Biochemist: This site on a bacterial NIPSNAP protein mixes greasy side chains with glutamines and exposed backbone. How does a nanobody cover the nonpolar surface while satisfying the polar groups around it?

The target sequence is MPFLVRAFPVLPGKENQLRQMATELAGPRTESVGGFYRNLGVSHESWFLQKTPQGDFIIVITQIDNAEKRAEEYAVRDDGFTEWFKARVRSLSGIDPDTQPLGPPTEQIFEWKPR

The starting nanobody is QVQLQESGGGLVMTGGSLRLSCAVSGRTLDDLTVAWFRQAPGKEREFVSGMLVGWGATYSADSVKDRFTISRDKTKNTVYLQMNSLKPEDTAVYYCAASENYIGFNSLKPSEYDYWGQGTQVTVSS

Co-folded model of the target and the binder:
Amino acid sequence: MPFLVRAFPVLPGKENQLRQMATELAGPRTESVGGFYRNLGVSHESWFLQKTPQGDFIIVITQIDNAEKRAEEYAVRDDGFTEWFKARVRSLSGIDPDTQPLGPPTEQIFEWKPR
Amino acid sequence: QVQLQESGGGLVMTGGSLRLSCAVSGRTLDDLTVAWFRQAPGKEREFVSGMLVGWGATYSADSVKDRFTISRDKTKNTVYLQMNSLKPEDTAVYYCAASENYIGFNSLKPSEYDYWGQGTQVTVSS
Repeated sequence: MPFLVRAFPVLPGKENQLRQMATELAGPRTESVGGFYRNLGVSHESWFLQKTPQGDFIIVITQIDNAEKRAEEYAVRDDGFTEWFKARVRSLSGIDPDTQPLGPPTEQIFEWKPR
Repeated sequence: QVQLQESGGGLVMTGGSLRLSCAVSGRTLDDLTVAWFRQAPGKEREFVSGMLVGWGATYSADSVKDRFTISRDKTKNTVYLQMNSLKPEDTAVYYCAASENYIGFNSLKPSEYDYWGQGTQVTVSS
């Protein structure tokens, strides 16, 4: 199952709200986000915050098959949890997940594995 | 060669609206960060609104975020600034600027932008 790797901008002054979102997903929303990921075929997702003088970015690593098709499914969902998730994405990043859920693509240019 | 050309400025009454255009040639918009800056007489250029075009991500200065909207039309390779509820303090020369680097929104300084238009005057009368 391939990895999807994306970076998303974090708007100025939004670091604390981003960290609160992550805390909510790990705590009171853990079952909802679990259902959300399973329904999109996600087997693993991690978020890494990178801070730079030019801007902050969140690097998202997702293990998923057929990421473009799944991103289209995500973009059109409107259930209560997905609406909450998208509202946070809009307010923290300035992205509209209904139209550009993935941002610019990345290309894997090196990989090393044992065996 | 990347070139930016602003248009759509003019004279408008307080409370009115204008739509500025920034036509980009020499490079597709998707490869750019595009921003609007403005400069009033005797002041330094200040950030107004910007877009990381590859993400469609936008950010506007607090003073204009409820009144100004940045957008783009990929088929015309053009970025727009819709300015509503204009006030006399919005009077300035408005500049379109672009960078080929994926710069975030923590660096809103003119020095981070490589390409600049010639500017279009916006005058808001009482």

Structural biologist: Every structure and outcome here is a prediction, with no measured affinity behind it. Numbering runs sequentially along each chain, not by an antibody scheme. In the nanobody's CDR2, W55 lies against the target's A7, F8, P9, F57, I95, G103 and P104. The binder's Y59, and F105 in CDR3, cover the target's L11 and P12, while the backbone of binder G104, N106 and S107 hydrogen-bonds to that of target Q54.

Biochemist: Taking replacements in the nanobody, is there any binding benefit from G54W, G56T, Y59W and G104T?

Structural biologist: None; they are a large predicted liability. Binder G56 and G104 originally make backbone hydrogen bonds to target Q100 and Q54, and the variant has no reliable placement. Enlarging three glycines and a tyrosine may crowd the interface, but the effects can't be separated.

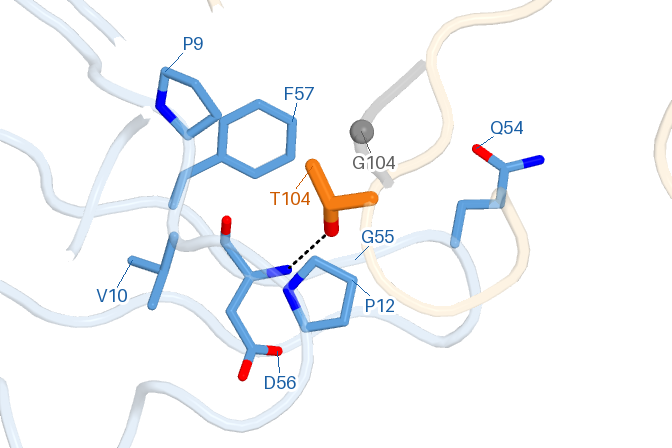
G104T near target Q54, G55 and D56, with the old side chain gray, the new one orange and target residues blue. Each close-up shows one of several predicted models, with close polar atoms joined by dashes; only those that persist from model to model count as bonds in the text.

Biochemist: Would G56D, A57S and N106F hurt how this binder sticks?

Structural biologist: Yes, they're predicted to hurt badly. Binder N106 gives up an amide that can hydrogen-bond to target D56, and the other two replacements add polar groups near target Q100 and S93. No dependable complex emerges, so I can judge only the combination.

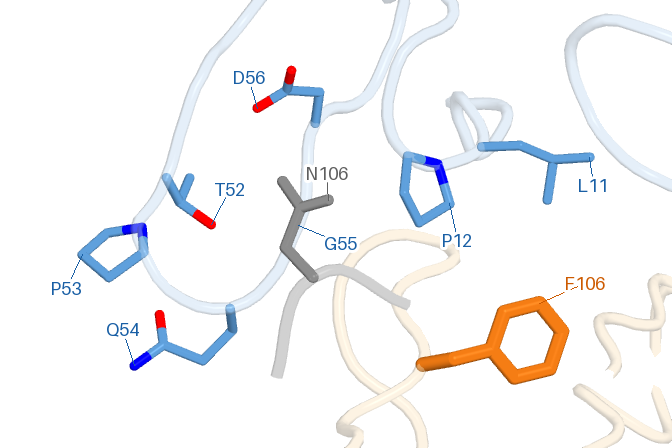
N106F, laid onto the earlier design's pose, near target Q54, G55 and D56.

Biochemist: Would the Y102F, F105H variant bind less well than the best design so far?

Structural biologist: Yes, less well in the prediction, with an uncertain pose. Binder Y102 only grazes target P104, whereas F105 rests on target L11 and P12. A more polar histidine may suit that greasy pair poorly, though Y102F could contribute.

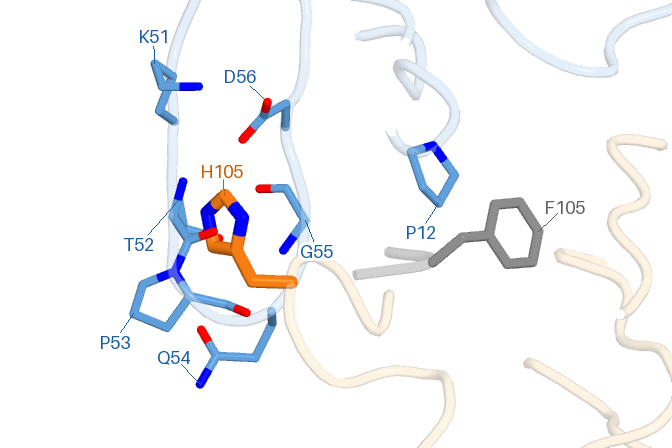
F105H, laid onto the earlier design's pose, near target P12 and Q54.

Biochemist: Do W55E, T58A, S107P and E112P represent an improvement?

Structural biologist: No, a large predicted regression, with no trustworthy pose. Glutamate puts a charge where binder W55 covers nonpolar surface and hydrogen-bonds to target A7's backbone. Proline at 107 also lacks a backbone NH, which may disturb the pairing with target Q54. Either could matter, as could the other two.

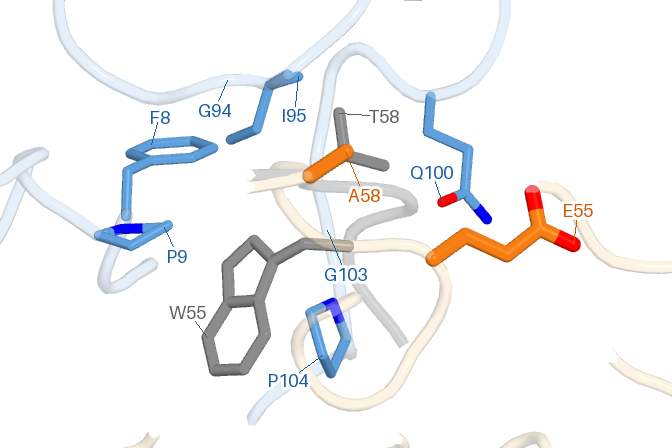
W55E and T58A, laid onto the earlier design's pose, near target F8, P9, G94 and I95.

Biochemist: Any benefit from G54V, Y102E and G104Y?

Structural biologist: None; predicted binding falls sharply. Binder G54 and Y102 start with only glancing contacts around target P104, and G104 pairs with target Q54's backbone. Tyrosine may be too bulky there, but without a credible complex that remains a guess.

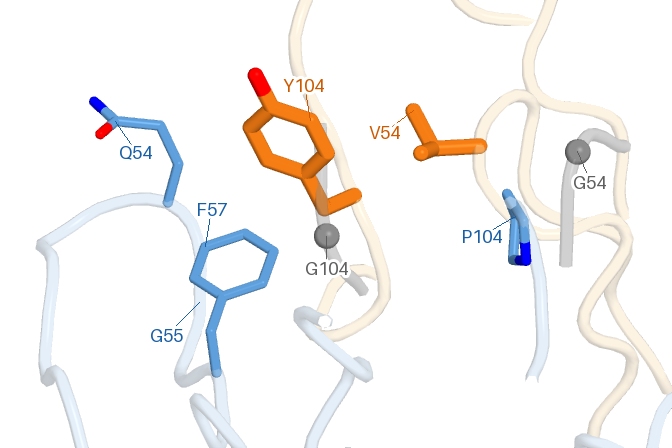
G104Y and G54V with target Q54, G55, F57 and P104.

Biochemist: Would G104R and F105W hurt?

Structural biologist: Yes, heavily, by prediction. Both enlarge the stretch of CDR3 that meets target Q54, L11 and P12, and the nanobody no longer settles into a clear position. I suspect limited room, without knowing which replacement matters more.

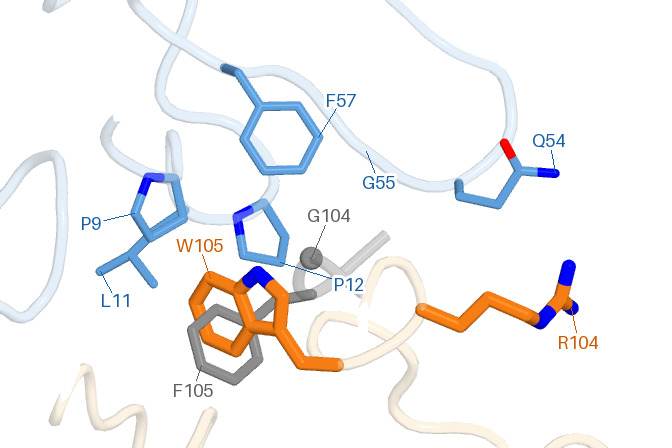
F105W and G104R near target L11, P12 and Q54.

Biochemist: Would T58S, Y59H and G104A bind less well?

Structural biologist: Yes, far less well in the model. Binder T58 bonds to target G94 through its backbone, which serine could also do, while histidine offers target L11 and P12 less nonpolar surface than Y59. The pose is unresolved, so nothing singles out one replacement.

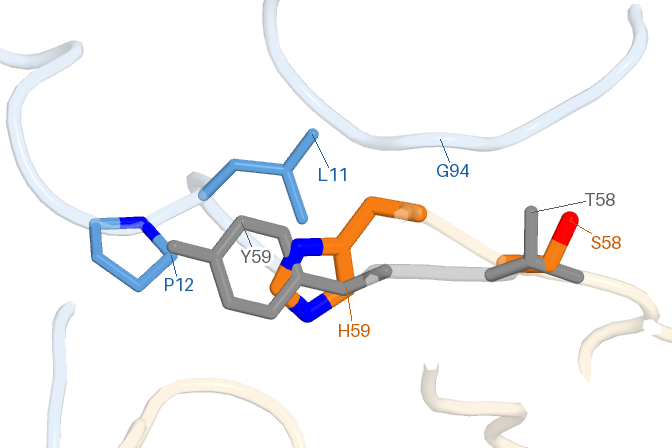
Y59H and T58S with target L11, P12 and G94.

Biochemist: Do G54P, G56D, G104A and N106F represent an improvement?

Structural biologist: Yes, a predicted improvement, and this becomes the best design so far. Binder F106 trades asparagine's hydrogen bonds for contact with target P9, G55 and F57, a natural setting for an aromatic ring. Binder D56 rests against target Q100 and hydrogen-bonds to it, while P54 only brushes target P104.

CDR3 seems to reseat: A104 loses the backbone bond to target Q54, I103 takes over from S107 in leaning on that glutamine, and F105 leaves target P12. G56D, G104A and N106F all appear in earlier losing designs, so their value apparently depends on their company.

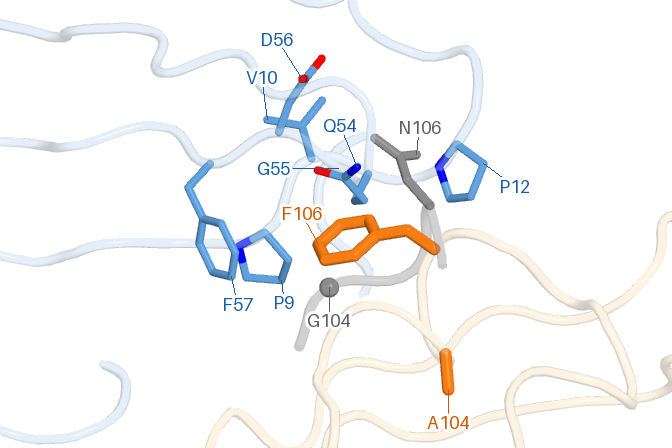
N106F and G104A near target P9, Q54, G55 and F57.

Biochemist: From that design, any benefit from T33V, P54G and I103G?

Structural biologist: Yes, a predicted benefit, and all three carry forward. Binder 33 has no stable target contact either way, and 54 still just skims target P104. Binder 103 largely releases target Q54, which F106 now touches, and W55 loses its packing against target A7. Glycines may let the loops settle, but the contacts don't explain the gain.

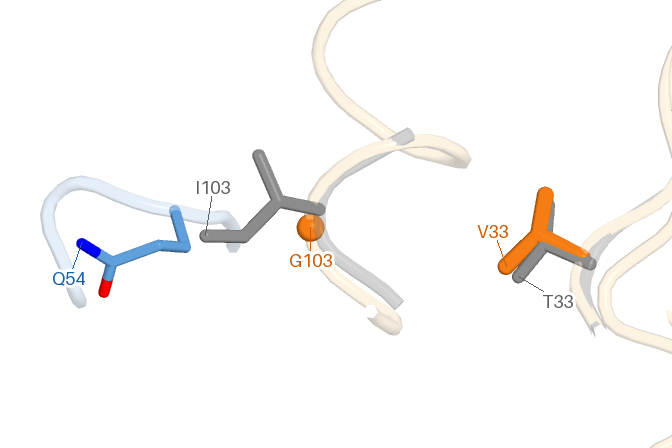
I103G and T33V, with target Q54.

Biochemist: Would D56G, G103P and A104G hurt?

Structural biologist: Yes, they're predicted to hurt greatly, leaving no convincing pose. Binder 56 loses the side chain that engages target Q100. Binder G103 and A104 hardly meet the target, so proline and glycine there might act by reshaping CDR3.

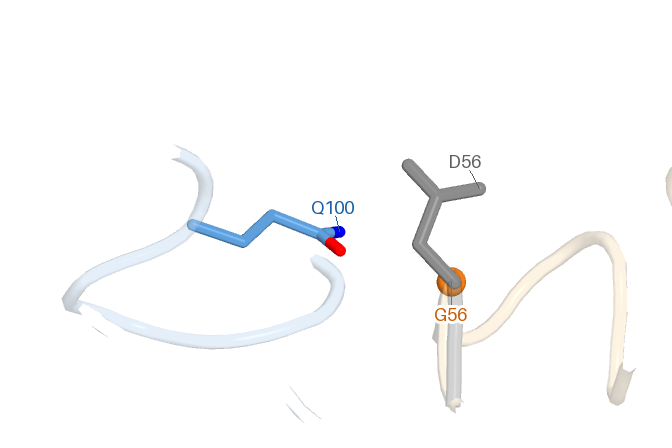
D56G with target Q100.

Biochemist: Would L52F, W55V and D56Q bind less well?

Structural biologist: No, about as well in the prediction, so the best design so far stands. Valine at binder 55 keeps target P104 and gains a backbone bond to target Q100, but loses tryptophan's contacts with A7, F8, P9, F57 and I95. Binder 52 moves from target P9 to F57, perhaps compensating with its new ring. Binder Q56 still touches target Q100, without the hydrogen bond.

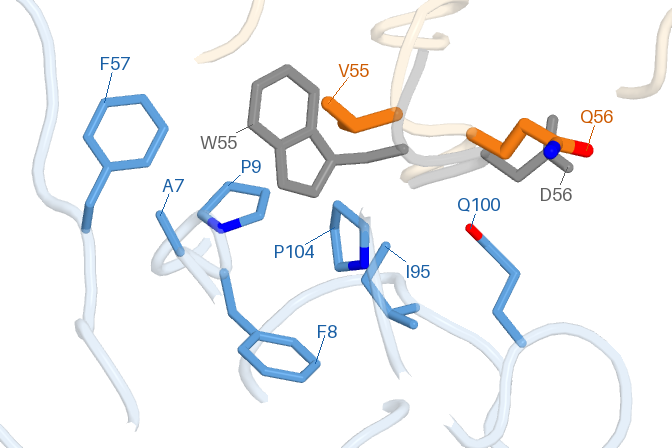
W55V and D56Q near target P9, F57, Q100 and P104.

Biochemist: Do G54Q and L108A represent an improvement?

Structural biologist: Yes, a computed improvement, and both are kept. Glutamine at binder 54 lies against target P104, which glycine scarcely reaches; its methylenes plausibly suit the proline ring. Binder A108 gives up leucine's contact with target P12. The new packing may outweigh that loss, though neither replacement appears alone.

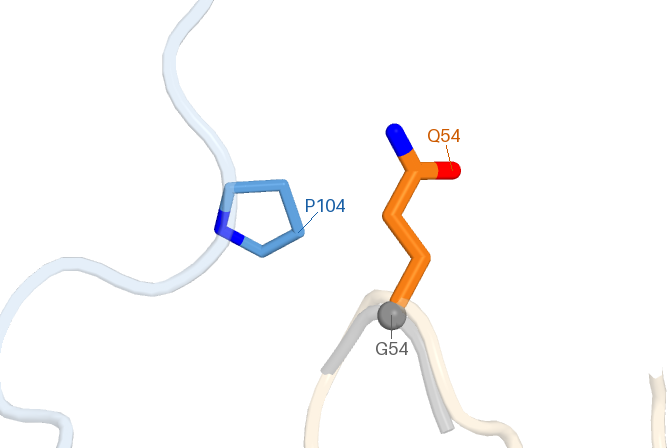
G54Q with target P104.

Biochemist: Any benefit from A57W, T58Y, Y59V and Y102S?

Structural biologist: None; they're a severe predicted liability, with no reliable docking. Binder A57 sits close to target P9, S93, G94 and I95, where tryptophan may not fit. Tyrosine adds bulk at the backbone bond to target G94, and valine removes the ring covering target L11 and P12. Binder Y102 has no lasting contact to lose.

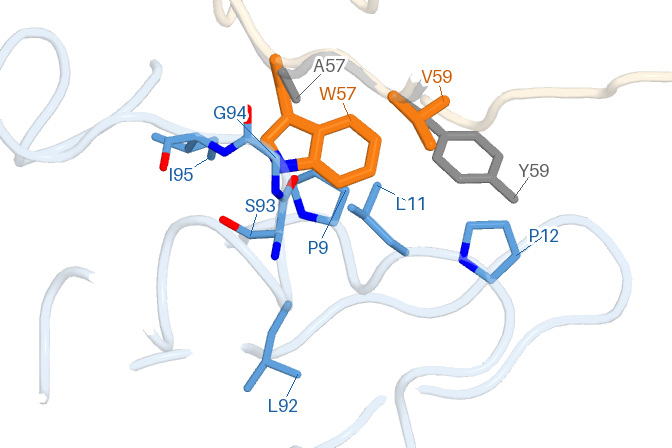
A57W and Y59V, laid onto the earlier design's pose, near target L11, P12, S93 and G94.

Biochemist: Would W55Y, T58P and Y102K hurt?

Structural biologist: Yes, the predicted harm is large and the placement uncertain. Tyrosine cannot reproduce the indole geometry with which binder W55 bonds to target A7. Yet valine is tolerated there in another combination, so I also suspect proline at binder 58, which could disrupt backbone pairing with target G94.

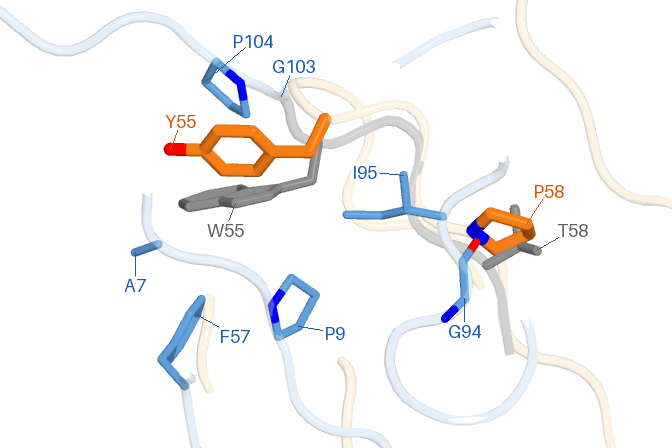
W55Y and T58P, laid onto the earlier design's pose, near target A7, P9, F57 and G94.

Biochemist: Would T28A, A57S and S107K bind less well?

Structural biologist: No, they're expected to bind better, giving a new best design so far. Serine at binder 57 turns a faint contact into a hydrogen bond with target S93's backbone, adding a hydroxyl with little bulk. Lysine at 107 reaches target Q54, which serine no longer holds. Binder 28 stays out of steady contact. Both new contacts may help, although A57S also appears in an earlier losing combination.

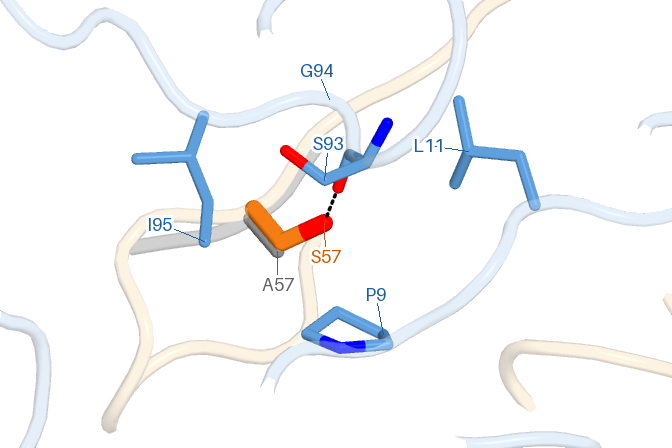
A57S near target S93, G94 and I95.

Biochemist: Do S57D, Y59R, G103R and F106Y represent an improvement?

Structural biologist: No, a steep predicted regression, without a dependable pose. Aspartate at binder 57 cannot donate a hydrogen bond as serine does, and may lose target S93. Arginines bring charge beside target L11, P12 and Q54, and binder 106 adds a hydroxyl near target P9 and F57. Any of these could be costly.

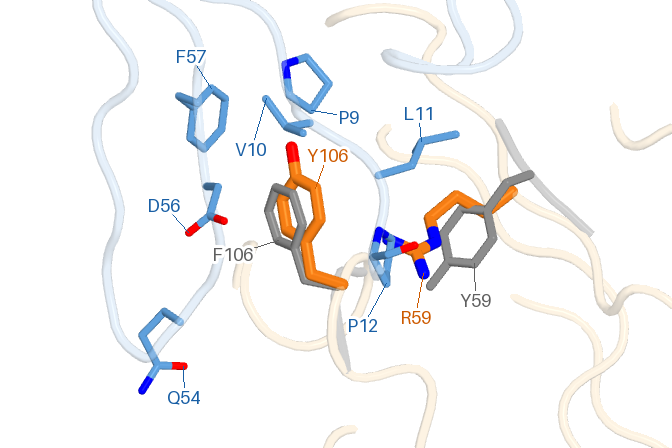
F106Y and Y59R, laid onto the earlier design's pose, near target P9, L11, P12 and F57.

Biochemist: Any benefit from Q54G, S57A and K107T?

Structural biologist: None; they're a major predicted liability. Binder G54 only grazes target Q100 and P104, A57 loses the bond to target S93, and T107 lets go of target Q54. This supports the joint value of the contacts lost, without ranking them.

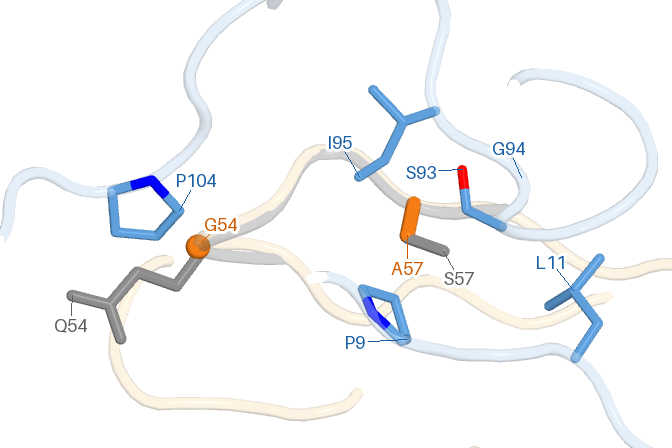
S57A and Q54G near target S93, G94 and P104.

Biochemist: Which design is best overall?

Structural biologist: The one carrying T28A, T33V, G54Q, G56D, A57S, I103G, G104A, N106F, S107K and L108A. It is predicted to bind far better than the start, with a confidently modelled interface.

Its sequence is QVQLQESGGGLVMTGGSLRLSCAVSGRALDDLVVAWFRQAPGKEREFVSGMLVQWDSTYSADSVKDRFTISRDKTKNTVYLQMNSLKPEDTAVYYCAASENYGAFFKAKPSEYDYWGQGTQVTVSS

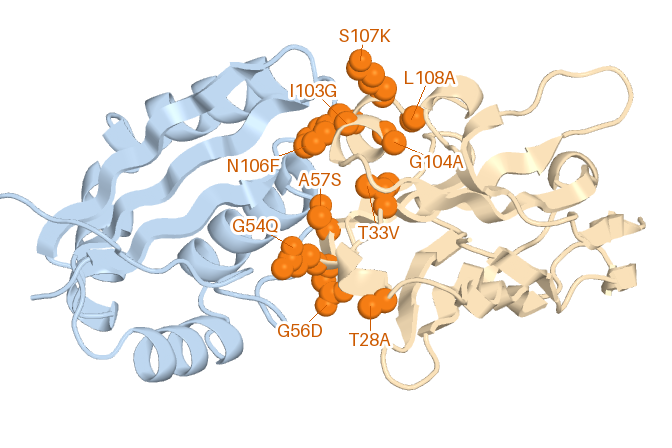
The final complex, target pale blue and binder pale orange, with side chains that differ from the start as orange spheres.

Biochemist: What does this target want from a binder?

Structural biologist: The predictions favor an aromatic core. Binder W55 covers target F8, P9, F57, I95 and P104 and bonds to A7's backbone, helped by L52 on target P9, and by Y102 and F106 on target F57. Binder Y59 covers target L11 and P12, with F105 also on L11.

Around that core, they favor polar residues with partners: binder D56 for target Q100, a small hydroxyl at 57 for target S93, and the backbone of T58 for target G94. Longer side chains, binder Q54 and K107, reach target P104 and Q54 respectively.

They disfavor designs with bulk at binder 57 or 104, proline at 58, 103 or 107, charge at 55 or 59, or substitutes for Y59 and F105. Those warnings all come from combined replacements, and the same replacement can fare differently with different neighbours.